The target is a DUF3775 domain-containing protein from Clostridia, and the sequence used here may be a single domain of it. The binding site is mostly helical, with short loops alongside, and is rich in aspartate and glutamate. The binder is a nanobody (VHH), whose three binding loops are CDR1, CDR2 and CDR3.

Target sequence: MFEEKDYILRMIHEIVRTLLKLIFNVDIDKEDVAIDQENAELYKRLTMMIDDGDINDAENILTDHLDVRNMKKFQLALMFYDYLNKKDTEFLCEHDFSREEVSDGLKYVVDLYGYGAINDVFLEDLK

Starting nanobody: EVQLVESGGGLVQPGGSLRLSCAASGRTSIIKAKAWYRQAPGKGRELVAGIGRFGITKYADSVKGRFTISRDNAKNTLYLQMNSLRPEDTAVYYCAASRTGPSLDGRPDPDAYDYWGQGTLVTVSS

Folding the sequences together gives this model.
């Protein structure tokens, strides 16, 4: 259903926007989000991999770098899924991924960092 | 493509232990979920244990507390540690992998898995 695809895309964006504003006091709709130097190079690498179609490898690298004690890694993960969510559904499918997997990956990271209540509010209606 | 090769099966006495391995090769980066299935003579394949792309595990009730699924992503290898083995655990054990990355609670339907190994026989007998 076209309406479901648009809904999931907007929901992913709103979760990322809400968490970035709540936790990091930045609004991705109004400003470029600054990433610290260490994560900036990793973020550039991961987004280049996404653009090249190596989506699953990029996600695996991201998740290998997650550290629940390092909130800058959470910010990196939110930015990663926001970037991935900007790819159209056809691009994702062409490269062995899907919009549902963007949602699932975001849900996992949000739960991992202790903000799982937001998943219940935003994503439960999708299932 | 992805190839899966199981090893570690054999003959073991009741109460014994075995560790199964499943080596993955090929385009392993596309694998989102992995599982062990088993098939006893005259029966269909049943899920033993699964592990999703983020490490969340699911077990059949019959093996909970006795079997442990784990993985080593650097080696592209899936493991099944089987302890306290019983004669009813006798089966051919299959490694399975899926390109779909589920936020699922386990995948009992074998049609959800895209790649299968050839199987390794485990016999539990005195």
């Amino acid at each position: 259903m076209f309406e479901e695809k648009d809904y999931i895309l907007r929901m992913i964006h709103e979760i990322v926007r809400t968490l970035l504003k709540l936790i990091f006091n930045v609004d991705i709709d109004k400003e470029d989000v600054a990433i610290d130097q260490e994560n900036a190079e990793l973020y550039k690498r991961l987004t280049m991999m996404i653009d090249d179609g190596d989506i699953n490898d990029a996600e695996n690298i991201l998740t290998d770098h997650l550290d629940v004690r390092n909130m800058k890694k959470f910010q990196l993960a939110l930015m990663f899924y926001d970037y991935l969510n900007k790819k159209d559904t056809e691009f994702l499918c062409e490269h062995d991924f899907s919009r549902e997997e963007v949602s699932d990956g975001l849900k996992y990271v949000v739960d991992l960092y202790g903000y799982g209540a937001i998943n219940d509010v935003f994503l439960e209606d999708l299932k | 493509e992805v190839q899966l090769v199981e090893s570690g099966g054999g003959l073991v006495q009741p109460g014994g232990s075995l560790r199964l391995s499943c080596a993955a090769s090929g385009r392993t980066s596309i694998i989102k979920a992995k599982a062990w299935y088993r098939q006893a003579p005259g029966k269909g394949r049943e899920l033993v244990a699964g592990i999703g792309r983020f490490g969340i595990t699911k077990y059949a009730d019959s093996v909970k507390g006795r079997f442990t699924i784990s993985r080593d992503n650097a080696k592209n290898t899936l493991y099944l540690q089987m302890n306290s083995l019983r004669p009813e655990d006798t089966a051919v054990y299959y490694c399975a992998a899926s390109r779909t990355g589920p936020s699922l609670d386990g995948r009992p339907d074998p049609d959800a898995y895209d790649y299968w190994g050839q199987g390794t026989l485990v016999t539990v007998s005195s």

All structures and outcomes here are computed predictions, not measurements. Numbering runs sequentially along each chain and follows no antibody scheme. Each round alters the baseline, the best design so far, and only improvements are carried forward.

## Round 1: p.Lys32Glu

The binder's Lys32, in CDR1, forms a salt bridge with target Glu101 and hydrogen bonds to target Asn56 and the Asp96 backbone. Applied to the baseline, p.Lys32Glu is predicted to disfavor binding. The variant has no reliable placement on the target, probably because a negative charge now faces an acidic patch.

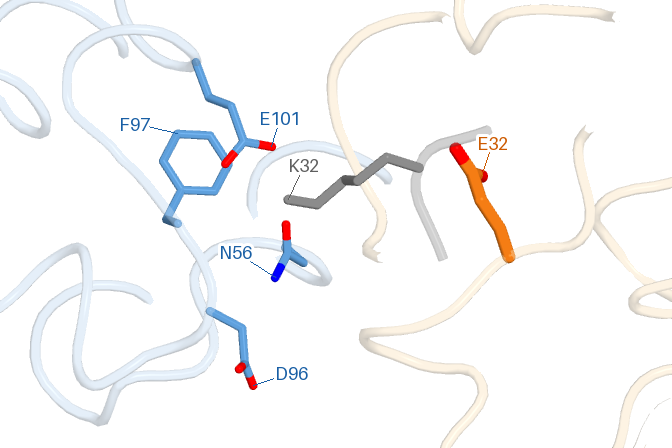
p.Lys32Glu laid onto the earlier pose, with the old side chain gray, the new one orange, and target Asn56, Asp96, Phe97 and Glu101 blue. Throughout, dashed lines are the polar contacts of just the one model drawn; the description keeps to bonds found in a majority of the models.

## Round 2: p.Phe54Ala

In CDR2, Phe54 rests against target Glu59, Thr63, Gly105 and Tyr108. Per the model, binding moves downward after p.Phe54Ala, and the bound position becomes uncertain. A glycine in a helix leaves room for a ring to lie close, and alanine is probably too small to fill that space over target Gly105.

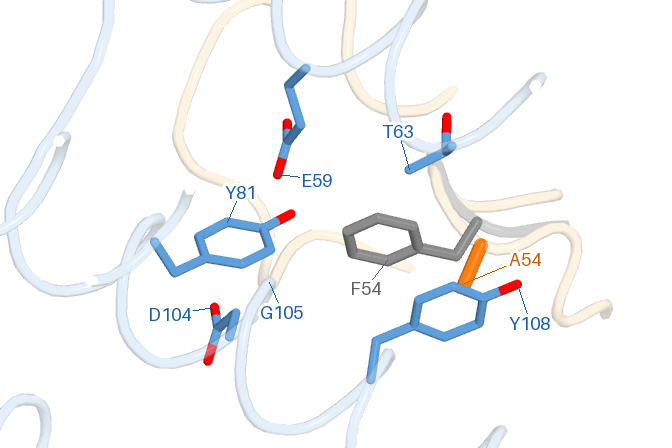
p.Phe54Ala laid onto the earlier pose, near target Glu59, Thr63, Gly105 and Tyr108.

## Round 3: p.Ile30Val

Ile30 of CDR1 leans on target Asp96. In the p.Ile30Val variant, the binder's predicted hold is about the same, so the baseline stands. Valine makes no steady contact, while binder Leu104 picks up one with target Tyr108. Either the two effects offset each other or the Asp96 contact is worth little.

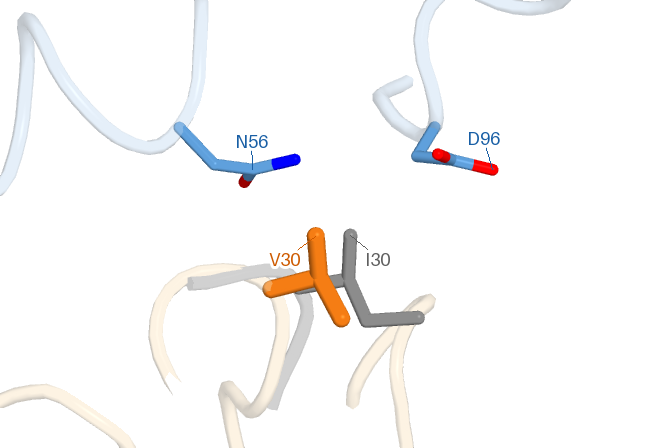
p.Ile30Val beside target Asn56 and Asp96.

## Round 4: p.Gly52Ala and p.Arg99Lys

Gly52 in CDR2 has no steady target contact, and Arg99 in CDR3 only grazes target Asp96. Together, p.Gly52Ala and p.Arg99Lys benefit predicted binding, and both enter the baseline.

Neither new residue steadily touches the target. Elsewhere, the backbone of binder Ser29 gains a hydrogen bond to target Asn56, and binder Asn73 gains one to target Asp64. Binder Lys32 loses its hydrogen bond to target Asn56, and binder Arg53 its salt bridge with target Glu101. The loops may be settling differently, but neither change can be credited alone.

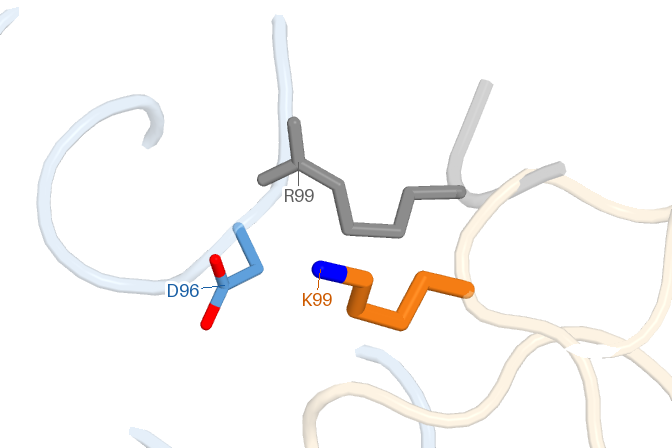
p.Arg99Lys beside target Asp96.

## Round 5: p.Thr28Val

Thr28 in CDR1 brushes target Asp57, and p.Thr28Val swaps its hydroxyl for a methyl group. The change disfavors modelled binding and leaves the docking uncertain. Since the two side chains are similar in size, the likely cost is the hydroxyl, a better neighbor for a carboxylate.

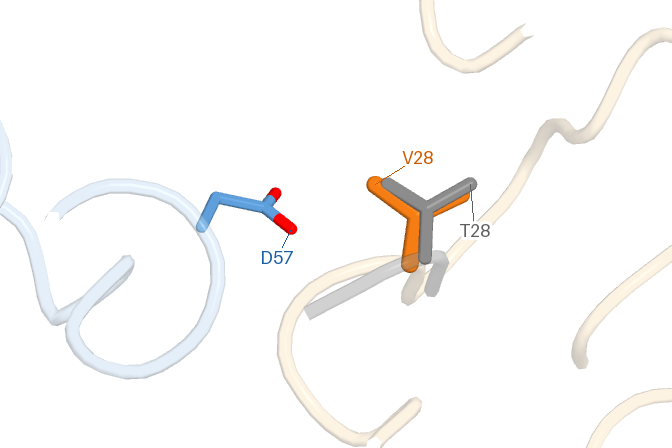
p.Thr28Val beside target Asp57.

## Round 6: p.Gly101Arg

Gly101 in CDR3 makes no lasting contact with the target. After p.Gly101Arg, computed binding moves upward, and the variant becomes the baseline. The binder's new Arg101 forms a salt bridge with the target's Glu101 (the shared number is a coincidence), and binder Ser29 settles against target Asp54. The long, positive side chain appears to reach a charge that glycine cannot.

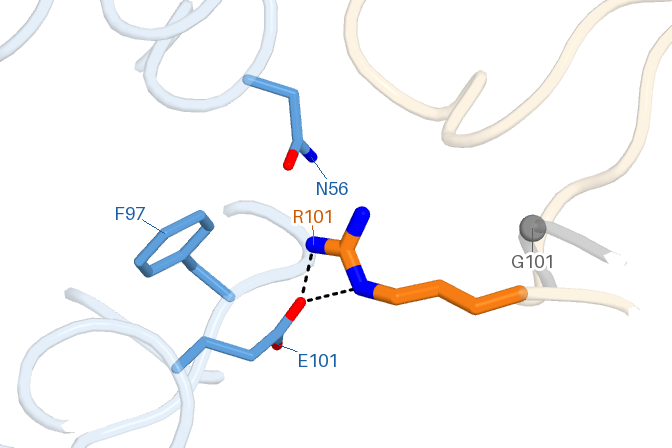
p.Gly101Arg with target Asn56, Phe97 and Glu101.

## Round 7: p.Ser29Lys and p.Ile31Tyr

In CDR1, Ser29 sits against target Asp54 and hydrogen bonds through its backbone to target Asn56, which binder Ile31 just skims. With p.Ser29Lys and p.Ile31Tyr, the predicted hold is far weaker.

Lys29 forms a salt bridge with target Asp54 and lies against Asp57, while Tyr31 only grazes target Asn56 and Asn60. Binder Arg27 loses its salt bridge with target Asp96. The bulkier pair may displace the loop, though their effects cannot be separated. A new salt bridge does not guarantee a net gain.

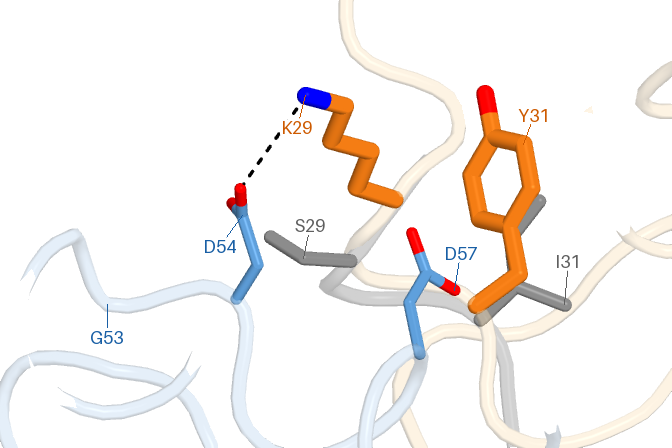
p.Ser29Lys and p.Ile31Tyr with target Gly53, Asp54 and Asp57.

## Round 8: p.Ser29Leu and p.Phe54Arg

Binder Ser29 meets target Asp54 and Asn56, while binder Phe54 covers target Thr63, Gly105 and Tyr108. Combining p.Ser29Leu with p.Phe54Arg is very harmful to predicted binding, and no dependable complex emerges. Losing the ring is a plausible cause, given round 2, but a greasy leucine among polar residues may also contribute.

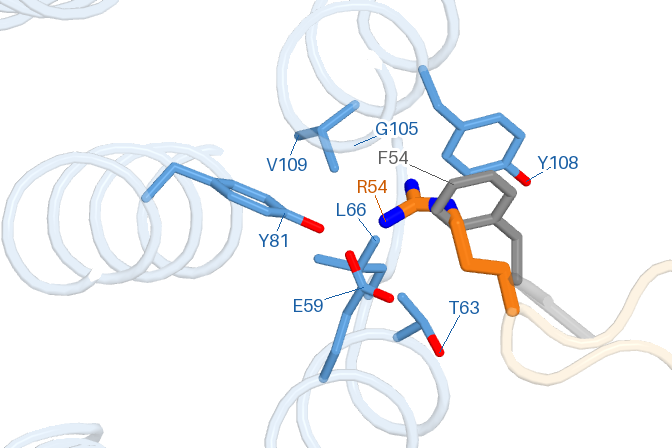
p.Phe54Arg laid onto the earlier pose, near target Glu59, Thr63, Gly105 and Tyr108.

## Round 9: p.Ile31Trp

Binder Ile31 has only a glancing contact with target Asn56. Applied to the baseline, p.Ile31Trp is expected to disfavor binding. Tryptophan touches that asparagine just as lightly, and the salt bridge from binder Arg101 to target Glu101 disappears. The large ring may disturb CDR3 while adding nothing to the interface.

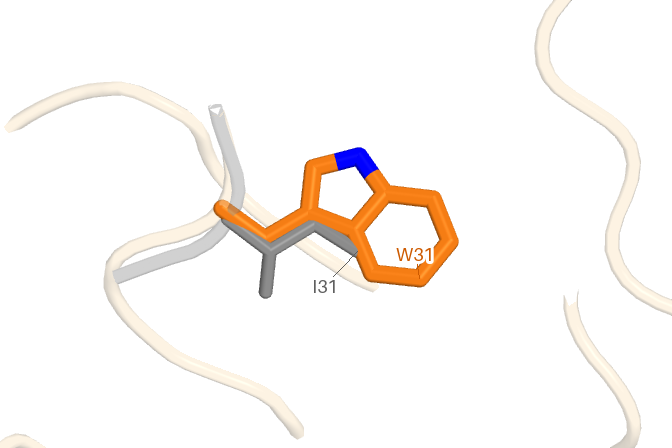
p.Ile31Trp, with no target residue close enough to be drawn.

## Round 10: p.Phe54Gln

The change p.Phe54Gln puts an amide in place of the binder ring that lies on target Thr63, Gly105 and Tyr108. Per the model, binding moves sharply downward. The nanobody cannot be placed with confidence, which suggests that a flexible, polar side chain is a poor substitute for a flat, nonpolar face.

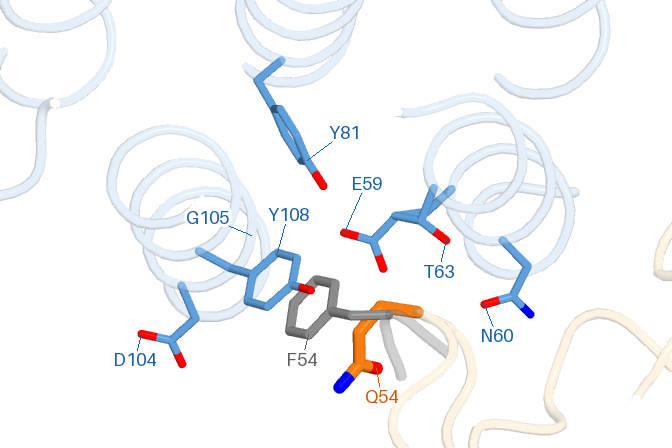
p.Phe54Gln laid onto the earlier pose, near target Glu59, Thr63, Gly105 and Tyr108.

## Round 11: p.Lys32Leu and p.Phe54Gly

Binder Lys32 engages target Asn56, Asp96 and Glu101, and binder Phe54 occupies the patch around target Gly105. In the variant with p.Lys32Leu and p.Phe54Gly, the modelled hold is far weaker, with no trustworthy bound arrangement. A charge and a ring vanish together, and either loss or both could be responsible.

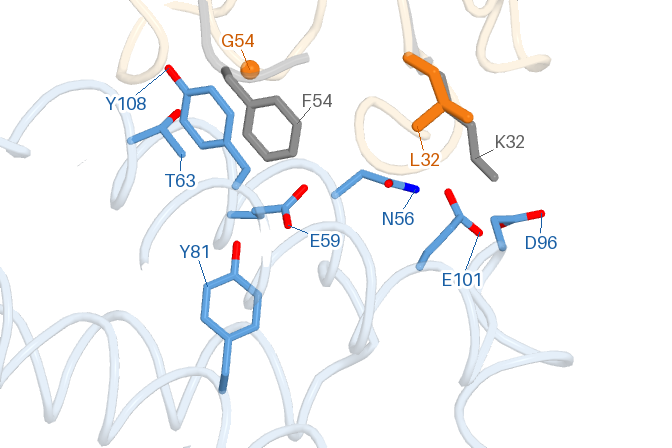
p.Lys32Leu and p.Phe54Gly laid onto the earlier pose, near target Asn56, Thr63, Asp96, Glu101 and Tyr108.

## Round 12: p.Arg53Ile

Arg53 in CDR2 forms a salt bridge with target Glu59 and lies along target Glu101, hydrogen bonding to its backbone. For predicted binding, p.Arg53Ile is very harmful. The binder's position is left unresolved, likely because isoleucine offers neither a charge nor a side-chain hydrogen bond to these glutamates.

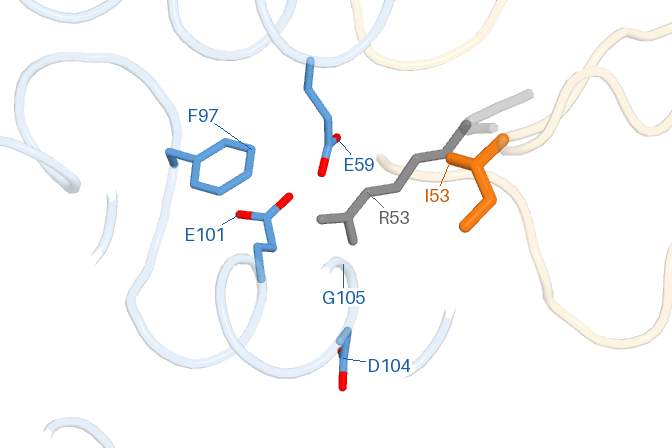
p.Arg53Ile laid onto the earlier pose, near target Glu59, Phe97, Glu101 and Asp104.

## Round 13: p.Arg53Asn

The change p.Arg53Asn replaces the same arginine, between target Glu59 and Glu101, with a short, neutral, polar residue. It strongly disfavors computed binding.

The nanobody shifts, and Asn53 merely skims target Thr63 and Tyr108. Binder Ser29 trades target Asp54 and Asn56 for a backbone hydrogen bond to Asn60, and binder Ile30 leaves target Asp96. Binder Lys32 gains a salt bridge with target Glu59, and binder Phe54 meets target Leu66. Polarity alone seems insufficient at position 53: both replacements point to a need for arginine's reach and charge.

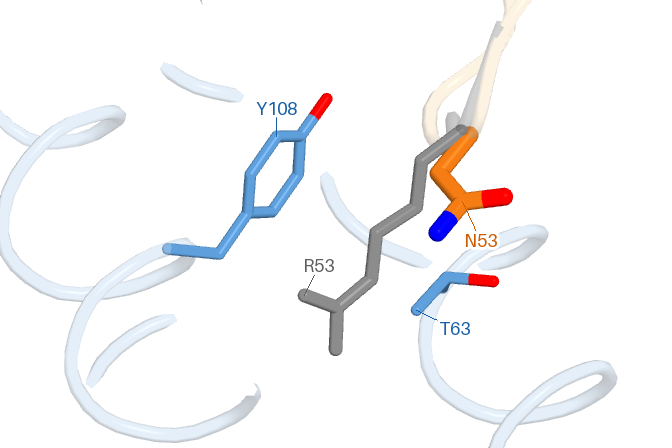
p.Arg53Asn near target Thr63 and Tyr108, with the old binder laid onto the new pose.

## Round 14: p.Lys32Asn

Binder Lys32 rests on target Asn56, hydrogen bonds to the Asp96 backbone and pairs with Glu101. After p.Lys32Asn, predicted binding falls steeply, and no convincing docked structure results. Taken with round 1, this suggests that losing the long, positive side chain is costly even without added repulsion.

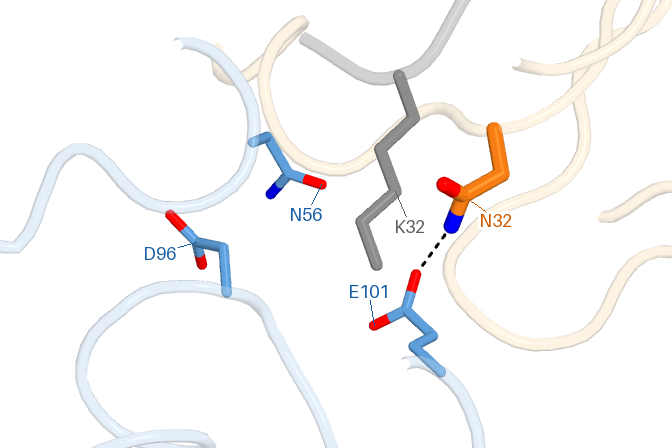
p.Lys32Asn with target Asn56, Asp96 and Glu101.

## Round 15: p.Phe54Met

The change p.Phe54Met offers target Thr63, Gly105 and Tyr108 a flexible, hydrophobic chain in place of the binder's ring. The predicted hold is far weaker, and the binding geometry is uncertain. Hydrophobicity is apparently not enough, and the ring's breadth and rigidity probably matter.

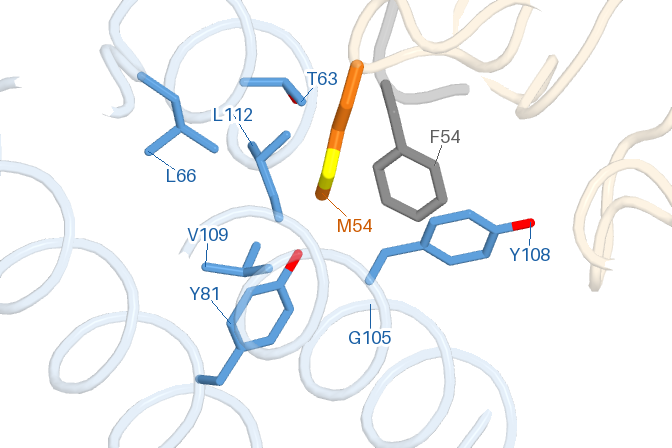
p.Phe54Met among target Thr63, Leu66, Tyr81, Gly105 and Tyr108.

## Round 16: p.Ile30Ala

Binder Ile30 lies against target Asp96. Trimming it with p.Ile30Ala benefits modelled binding, and the change joins the baseline. Alanine only brushes the aspartate, so the contacts do not explain the gain. Less nonpolar bulk beside a charge might help, although the smaller trim to valine makes no clear difference in round 3.

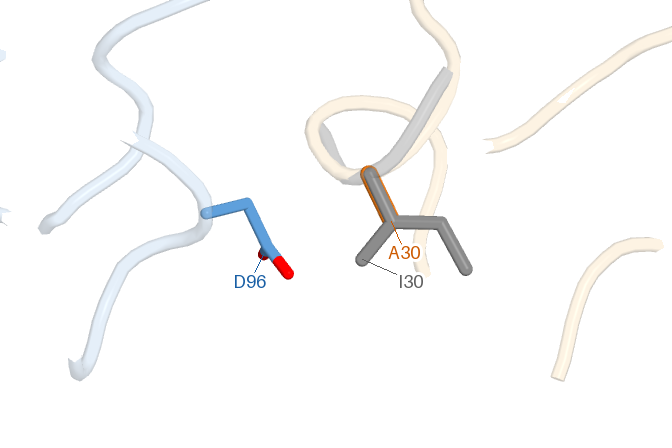
p.Ile30Ala beside target Asp96.

## Round 17: p.Arg107Trp

Arg107 in CDR3 has no steady partner on the target. Applied to the baseline, p.Arg107Trp is predicted to disfavor binding. Tryptophan finds no partner either, although binder Arg101 gains a hydrogen bond to target Asn56. The contacts leave the decline unexplained; reduced positive charge or an altered loop shape are possibilities.

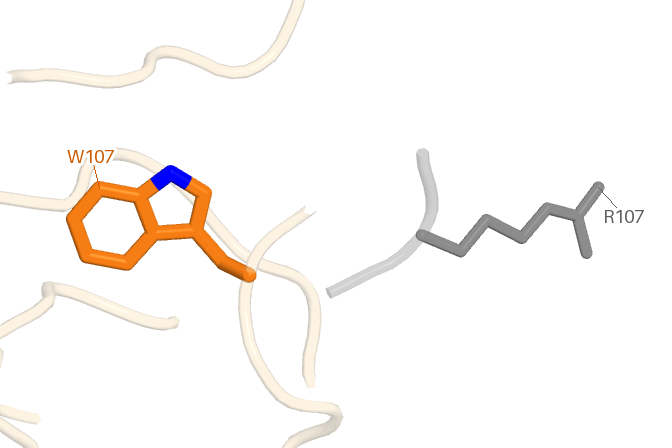
p.Arg107Trp with the old binder laid onto the new pose and no target residue near enough to be drawn.

## Round 18: p.Ala30Val

Binder Ala30 lightly touches target Asp96. Per the model, binding after p.Ala30Val moves neither clearly up nor down, so alanine stays. Valine makes fuller contact with the aspartate to no evident benefit, again suggesting that this contact counts for little.

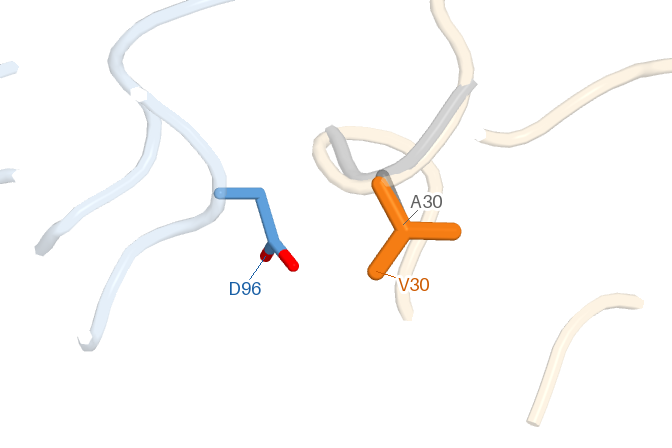
p.Ala30Val beside target Asp96.

## The best design and what the target wants

The best design comes from round 16 and carries p.Ile30Ala, p.Gly52Ala, p.Arg99Lys and p.Gly101Arg. Its predicted binding is far better than the starting nanobody's, and its interface is modelled with moderate confidence.

Final nanobody: EVQLVESGGGLVQPGGSLRLSCAASGRTSAIKAKAWYRQAPGKGRELVAGIARFGITKYADSVKGRFTISRDNAKNTLYLQMNSLRPEDTAVYYCAASKTRPSLDGRPDPDAYDYWGQGTLVTVSS

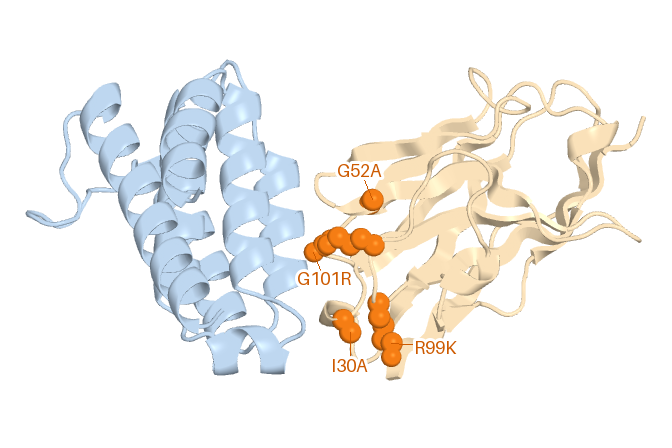
The whole final complex, with the target pale blue, the binder pale orange, and side chains that differ from the start as orange spheres.

The predictions favor long, positive side chains placed against the target's glutamates: binder Lys32 and Arg101 at target Glu101, and binder Arg53 at target Glu59. They also favor the flat ring of binder Phe54 over target Thr63, Gly105 and Tyr108, where every replacement tried fares worse, though no other aromatic is tested.

Polar contacts surround this core in the final model. Binder Arg27 pairs with target Asp96, binder Thr28 hydrogen bonds to target Asp57, and binder Ser29 to the target backbone from Ile55 to Asp57. The framework's Arg71 and Asn73 engage target Asn60 and Asp64, but no round tests their contribution. Within the binder, the predictions also favor a small residue at position 30, with alanine and valine about equal, and Ala52 with Lys99 as a pair.

They weigh against neutralizing binder positions 32 or 53, making 32 acidic, removing the ring at 54 or the hydroxyl at 28, and placing tryptophan at 31 or 107. Larger residues at 29 also warrant caution, although they appear only alongside other changes.